Substitutions in a minibinder for a YbaB/EbfC family protein

The target is a YbaB/EbfC family nucleoid-associated protein from Amycolatopsis.

Target sequence: MNYQDELYHLAREIDAAATAVAQTAQQIEHQPLQVPLPGDLGSITVSGAGELTAVTLDGTVLHQYSADALSRTLLRAIQDAETQAERRRVDTIAAAVTETGLA

Starting binder: MNIVTFFFDPDIDYEWLKEKFIEAAKNGDDSAYEYFVALIAYAIAYKGVSEEEAEKMANDLYKEYKELQKKN

Computed backbone of the complex, before any changes:
Amino acid sequence: MNYQDELYHLAREIDAAATAVAQTAQQIEHQPLQVPLPGDLGSITVSGAGELTAVTLDGTVLHQYSADALSRTLLRAIQDAETQAERRRVDTIAAAVTETGLA
Amino acid sequence: MNIVTFFFDPDIDYEWLKEKFIEAAKNGDDSAYEYFVALIAYAIAYKGVSEEEAEKMANDLYKEYKELQKKN
Repeated sequence: MNYQDELYHLAREIDAAATAVAQTAQQIEHQPLQVPLPGDLGSITVSGAGELTAVTLDGTVLHQYSADALSRTLLRAIQDAETQAERRRVDTIAAAVTETGLA
Repeated sequence: MNIVTFFFDPDIDYEWLKEKFIEAAKNGDDSAYEYFVALIAYAIAYKGVSEEEAEKMANDLYKEYKELQKKN
């Protein structure tokens, strides 16, 4: 029995699994998430990595909101979208790890 | 009715967006609120401002909006 051959094959399997998981993670990062804003204001869109890519607004509703309400609403929606994107990424990676058979 | 979408990428010019906000505010144009929202969203997403900084920025921009309406 050759310990070096076994360690080499294990290292290769780990590297292959890590590469597959990283590719899955990269793919999910390009899948956008759209999160609605309250009060029919519209929505925001983030990338799968949680980066803001778009804000869609209903201009007829905006004047009903104070500056404080708008800023707070935006901050919370962007933070919520980032959290949703991270949760989706974590869940997707966990599923990909299970699929490799190493978990 | 009046749906507006702002697209954000690393190349968007914050100063250009602020110029549009100022122009709309001076003219009493309701689009000022849309640019206001876009400025705050950009700052949160790309300038890395904290929660406290975002709230201060929103209040400062709102004060500027009100001042610009009075100058006409």

All structures and binding outcomes here are computational predictions, and none has been measured in an experiment.

Mutant 1. Binder F6, in the strand, shares a backbone hydrogen bond with target V55 and rests against target L57. What's the likely effect of F6→I? Result: Likely a gain in binding. I6 keeps the hydrogen bond but loses the L57 contact, so the contacts don't explain the gain; a smaller aliphatic side chain may simply fit better. This mutant becomes the parent sequence, the best design so far, on which the next substitution is made.

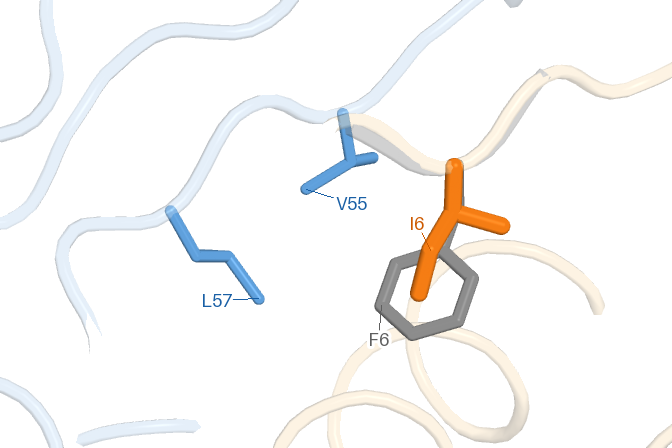
F6→I beside target V55 and L57, with the old side chain gray, the new one orange and target residues blue. These views use one predicted model apiece and draw its polar contacts as dashes; the discussion ignores those that don't recur across predictions.

Mutant 2. Binder V37, in the second helix, lies against target L57, L62 and L74. Does V37→A strengthen or weaken the predicted complex? Result: Strengthens it, and A37 is carried forward. Alanine keeps only the L62 contact, while binder I40 reaches target L70 and binder E34 leaves target L57. Less bulk probably lets the helix settle more comfortably against these leucines.

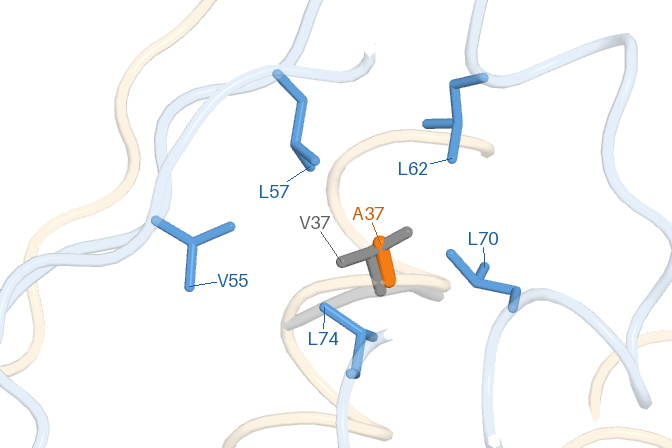
V37→A among target V55, L57, L62, L70 and L74.

Mutant 3. Binder A37 now meets target L62. Is A37→G predicted to be a help, a hindrance, or neither? Result: A hindrance, so alanine stays. G37 only grazes target L57, L70 and L74, and binder E34's new contacts with target L57 and G59 don't compensate. Glycine probably leaves a gap and makes the helix less stable.

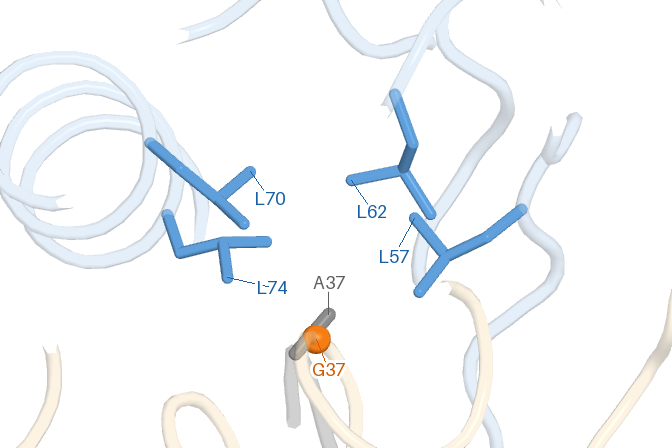
A37→G among target L57, L62, L70 and L74.

Mutant 4. Binder M1, at the chain's tip, brushes target D58, and binder F7, in the strand, leans on target A54. What's the likely effect of M1→S + F7→E? Result: Likely a gain, and both enter the parent sequence. S1 lightly touches target D58 and T60, and E7 skims target T53 and A54. These faint contacts don't explain the improvement, and neither substitution can be credited alone.

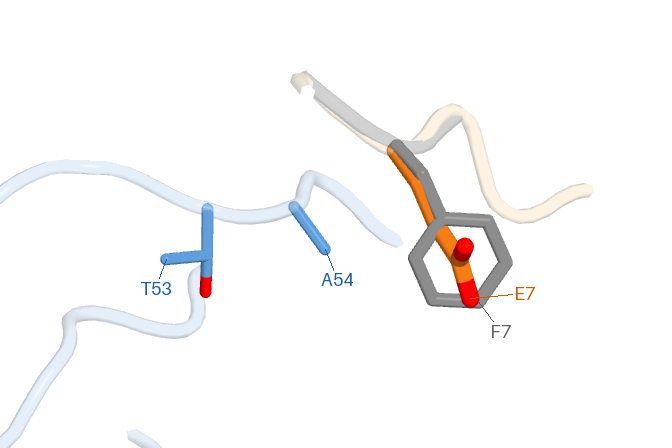
F7→E beside target T53 and A54.

Mutant 5. Binder I3, in the strand, contacts target D58, and binder A58, in the third helix, sits against target A67. Does I3→Y + A58→M strengthen or weaken the modeled complex? Result: Weakens it greatly, and both are dropped. Y3 spreads over target G42, T56, L57 and D58, but M58 gives up A67 and hardly reaches target S71. Binder E55 loses its salt bridge to target R72, and binder N59 its hydrogen bond to target D68. Methionine may push the third helix away, though tyrosine could also be responsible.

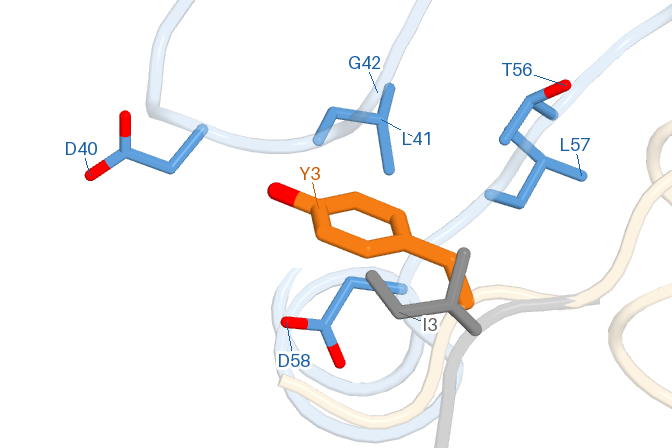
I3→Y near target G42, T56, L57 and D58.

Mutant 6. Binder A37 touches target L62, while binder E55, in the third helix, forms a salt bridge with target R72 close to the like-charged target D68. What's the verdict on A37→E + E55→Y: help, hindrance, or neither? Result: A severe predicted hindrance, and the parent sequence stands. The mutant cannot be placed reliably on the target, so its contacts are unknown. Burying a charge among leucines is a plausible cause, although Y55 may contribute.

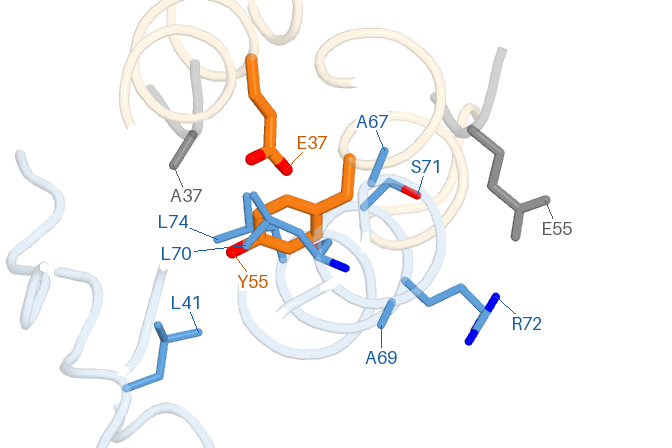
A37→E + E55→Y laid onto the parent's pose, near target A67, L70, S71, R72 and L74.

Mutant 7. In the second helix, binder E34 contacts target L62, and binder F36 covers target A67 and L70. What's the likely effect of E34→Q + F36→R? Result: Likely a gain, and both are kept. Q34 lies along target L57 and hydrogen-bonds to its backbone, while R36 only brushes A67 and L70. Binder E51 now meets target R72 and nears target D68, and binder E55 meets target A67. The E55–R72 and N59–D68 links disappear, so neither seems essential. A neutral amide may suit this leucine-rich surface better than a carboxylate, but the substitutions are not tested separately.

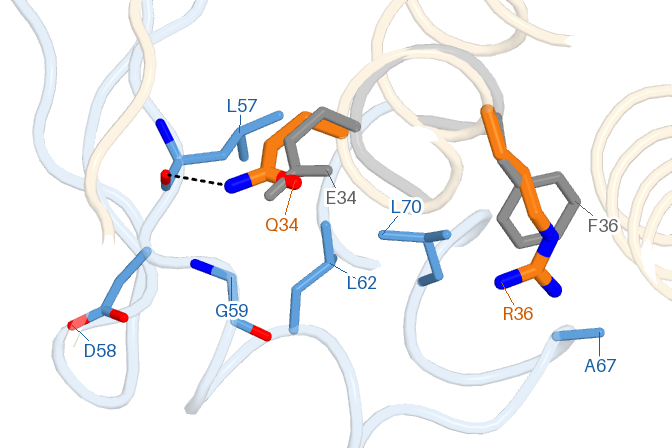
E34→Q + F36→R near target L57, G59, L62, A67 and L70.

Mutant 8. Binder Y46, in the second helix, rests on the target's loop residue L52 and hydrogen-bonds to its backbone. Does Y46→T strengthen or weaken the predicted complex? Result: Does neither, so tyrosine remains. T46 makes no lasting target contact, while binder A54 picks up target S71. The tyrosine's hold on the loop apparently adds little.

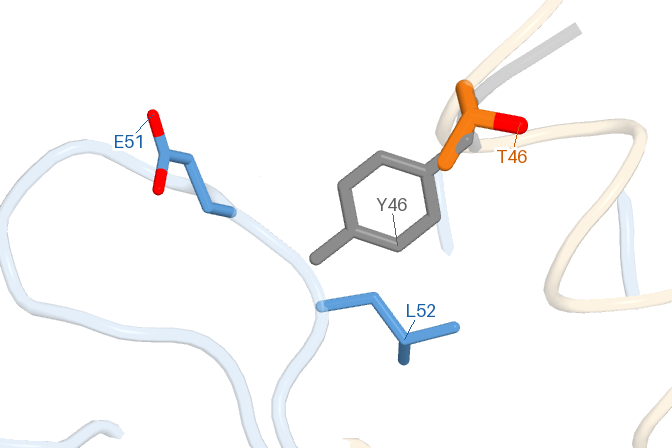
Y46→T beside target E51 and L52.

Mutant 9. Binder R36 grazes target A67 and L70, and binder E55 lies against target A67 and the like-charged D68. Should R36→L + E55→K help predicted binding, hinder it, or neither? Result: Neither, really, and the pair is not kept. L36 just reaches L70. K55 touches D68 but sits near the positive target R72. Binder N59 regains its hydrogen bond to D68, and binder E51 moves away from D68 and R72. With opposite target charges side by side, reversing the charge may just exchange one repulsion for another.

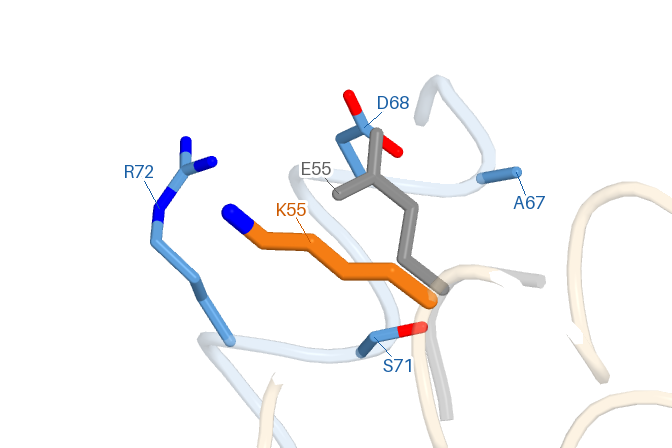
E55→K near target A67, D68, S71 and R72.

Mutant 10. Binder Y33, in the second helix, lies across target L62 and H63. What's the likely effect of Y33→L? Result: Likely no real change, and Y33 stays. Leucine reaches the same residues, and binder Q34 adds a contact with L62. Nonpolar bulk seems sufficient here, without a ring or hydroxyl.

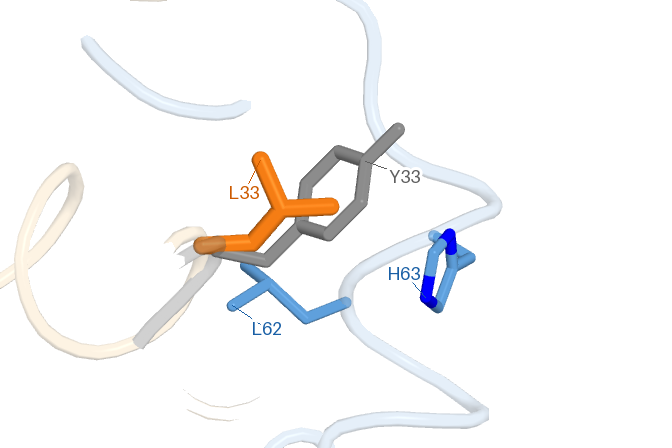
Y33→L beside target L62 and H63.

Mutant 11. Binder Y46 still holds target L52 through packing and a hydrogen bond to its backbone. Does Y46→S strengthen or weaken the modeled complex? Result: Does neither, leaving the parent sequence unchanged. S46 has no persistent contact with the target, and binder Q34 gains target L62. As with threonine, the L52 interaction looks dispensable at this position.

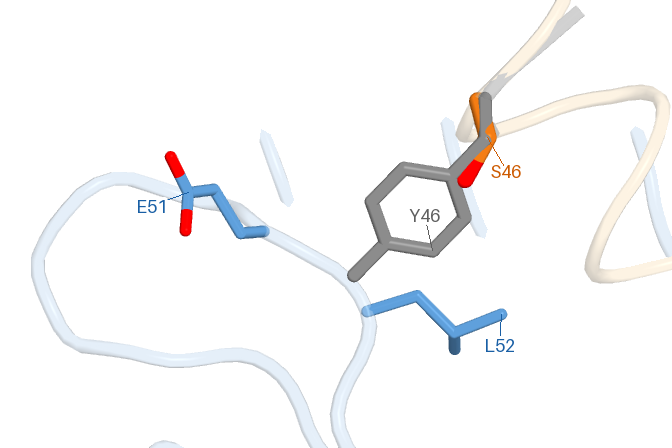
Y46→S beside target E51 and L52.

Mutant 12. Binder E7 skims target T53 and A54, and binder Y46 engages target L52. Is E7→M + Y46→W a predicted help, a hindrance, or neither? Result: Neither, and the pair is not adopted. M7 is as loosely engaged as glutamate. W46 keeps the hydrogen bond to the L52 backbone and leans on target E51, while binder A45 reaches target I78. Both positions appear tolerant, perhaps because they lie at the interface's edge.

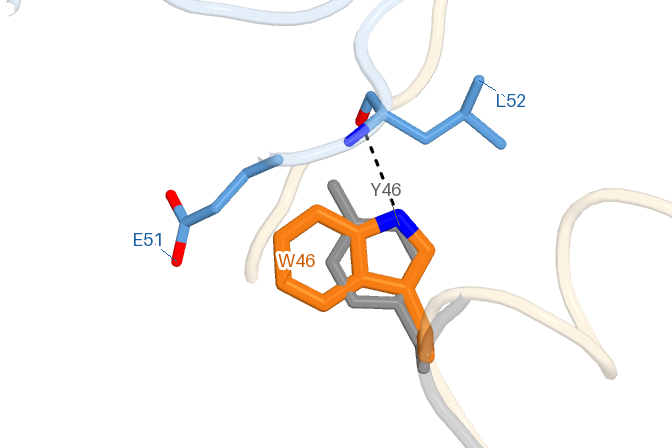
Y46→W beside target E51 and L52.

Mutant 13. Binder E51, in the third helix, contacts target R72 and L75 and lies near the negative target D68. What's the likely effect of E51→R? Result: Likely no real change, so glutamate is retained. R51 forms a salt bridge with D68 and touches target S71, R72 and L75. Water may screen the new ion pair, or the nearby R72 may offset it.

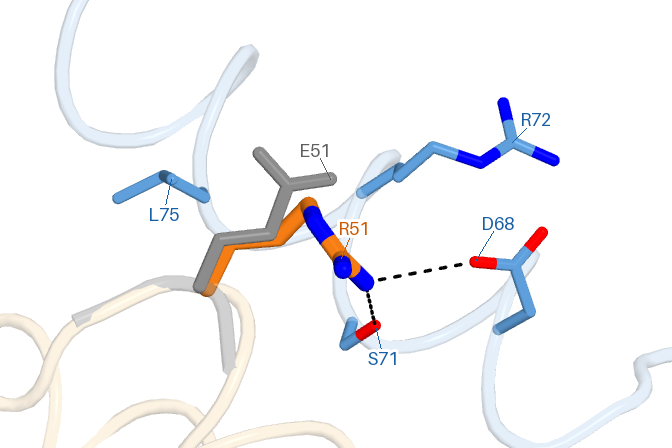
E51→R among target D68, S71, R72 and L75.

Mutant 14. Binder S1 lightly touches target D58 and T60. Does S1→N strengthen or weaken the predicted complex? Result: Does neither, and serine stays. N1 has no consistent target contact. The chain's end is probably too mobile for this exchange of polar residues to matter.

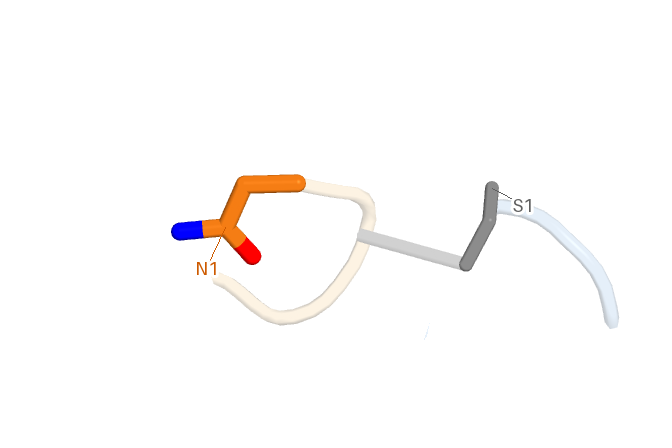
S1→N with the parent binder laid onto the mutant's pose and no target residue near enough to draw.

Mutant 15. Binder I6 shares a backbone hydrogen bond with target V55. What's the verdict on I6→L for predicted binding: help, hindrance, or neither? Result: Neither, really, so I6 remains. L6 preserves the bond, while binder Q34 gains target G59 and L62, and binder A37 gains target L57. The two isomers seem interchangeable, suggesting that size matters more here than branching.

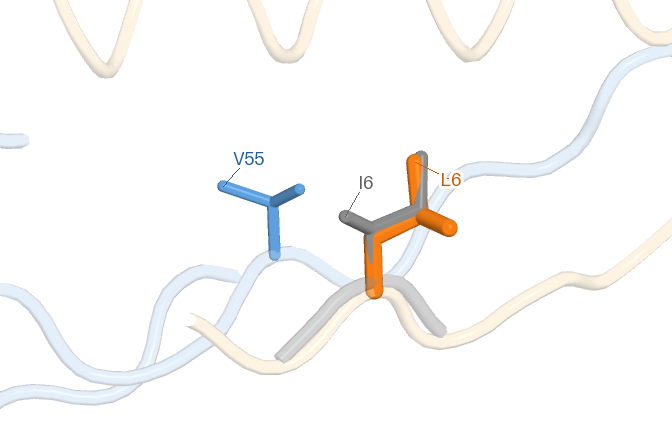
I6→L beside target V55.

Mutant 16. Binder N59, in the third helix, makes only glancing contact with target A67. What's the likely effect of N59→R? Result: Likely no real change, and the parent sequence holds. R59 settles against A67 and forms a salt bridge with target D68, and binder D30 meets target H63. As at position 51, pairing with D68 brings no evident benefit, possibly because water competes for the charges.

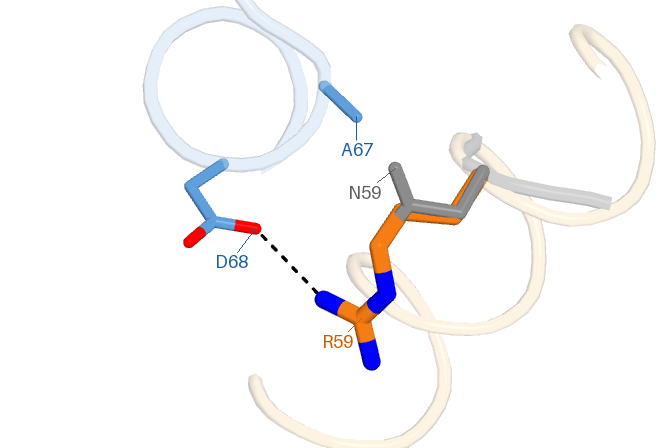
N59→R beside target A67 and D68.

Mutant 17. Binder F8, in the strand, lies over target L52, T53, A54 and V55 and shares a backbone hydrogen bond with T53. Binder A38, in the second helix, just brushes V55. Does F8→A + A38→M strengthen or weaken the modeled complex? Result: Weakens it greatly, and both are discarded. A8 keeps the hydrogen bond and touches L52 and T53, but loses A54 and V55. M38 presses against V55, and binder T5 gains packing with target T56. Methionine probably cannot replace the lost ring, though it may also crowd the site.

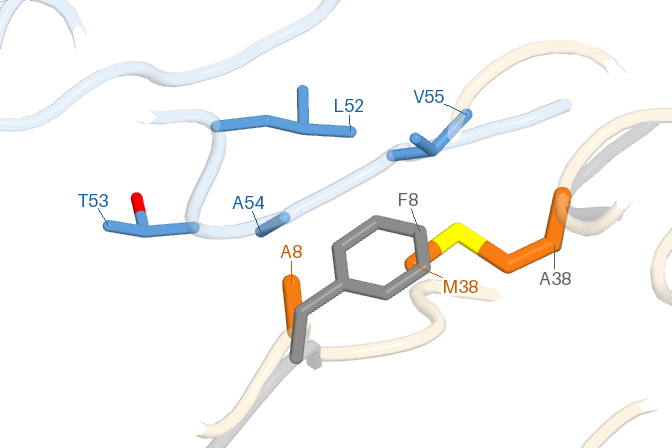
F8→A + A38→M near target L52, T53, A54 and V55.

The best design overall is mutant 7, carrying M1→S + F6→I + F7→E + E34→Q + F36→R + V37→A. Its modeled interface is confident, and it is predicted to bind far better than the starting binder.

Final binder: SNIVTIEFDPDIDYEWLKEKFIEAAKNGDDSAYQYRAALIAYAIAYKGVSEEEAEKMANDLYKEYKELQKKN

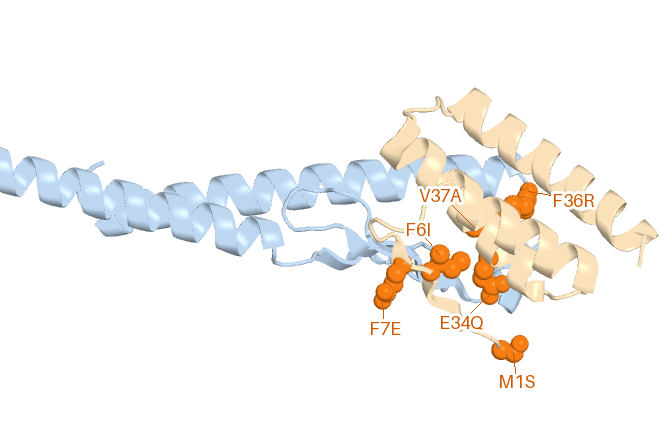
The final complex, with the target pale blue, the binder pale orange and side chains that differ from the start as orange spheres.

Against this target, the predictions favor a strand paired with the target's own, with backbone hydrogen bonds from binder N2, V4, I6 and F8 to target G59, L57, V55 and T53. Position 6 does better with isoleucine or leucine than with phenylalanine, while position 8 probably needs its large nonpolar side chain.

Beside the strand, the models favor a helix covering the target's leucines. Position 37 prefers alanine to valine or glycine, position 33 accepts tyrosine or leucine, and glutamine at 34 offers a hydrogen bond to the target backbone. Binder I40, I44 and A45, never varied, cover target L70, L74, L75, I78 and L52.

Positions 1, 7, 36 and 46 appear tolerant, and salt bridges to target D68 bring no predicted gain. The combinations to avoid are charge at 37 with an aromatic at 55, added bulk at both 3 and 58, and removal of the ring at 8 with a larger residue at 38.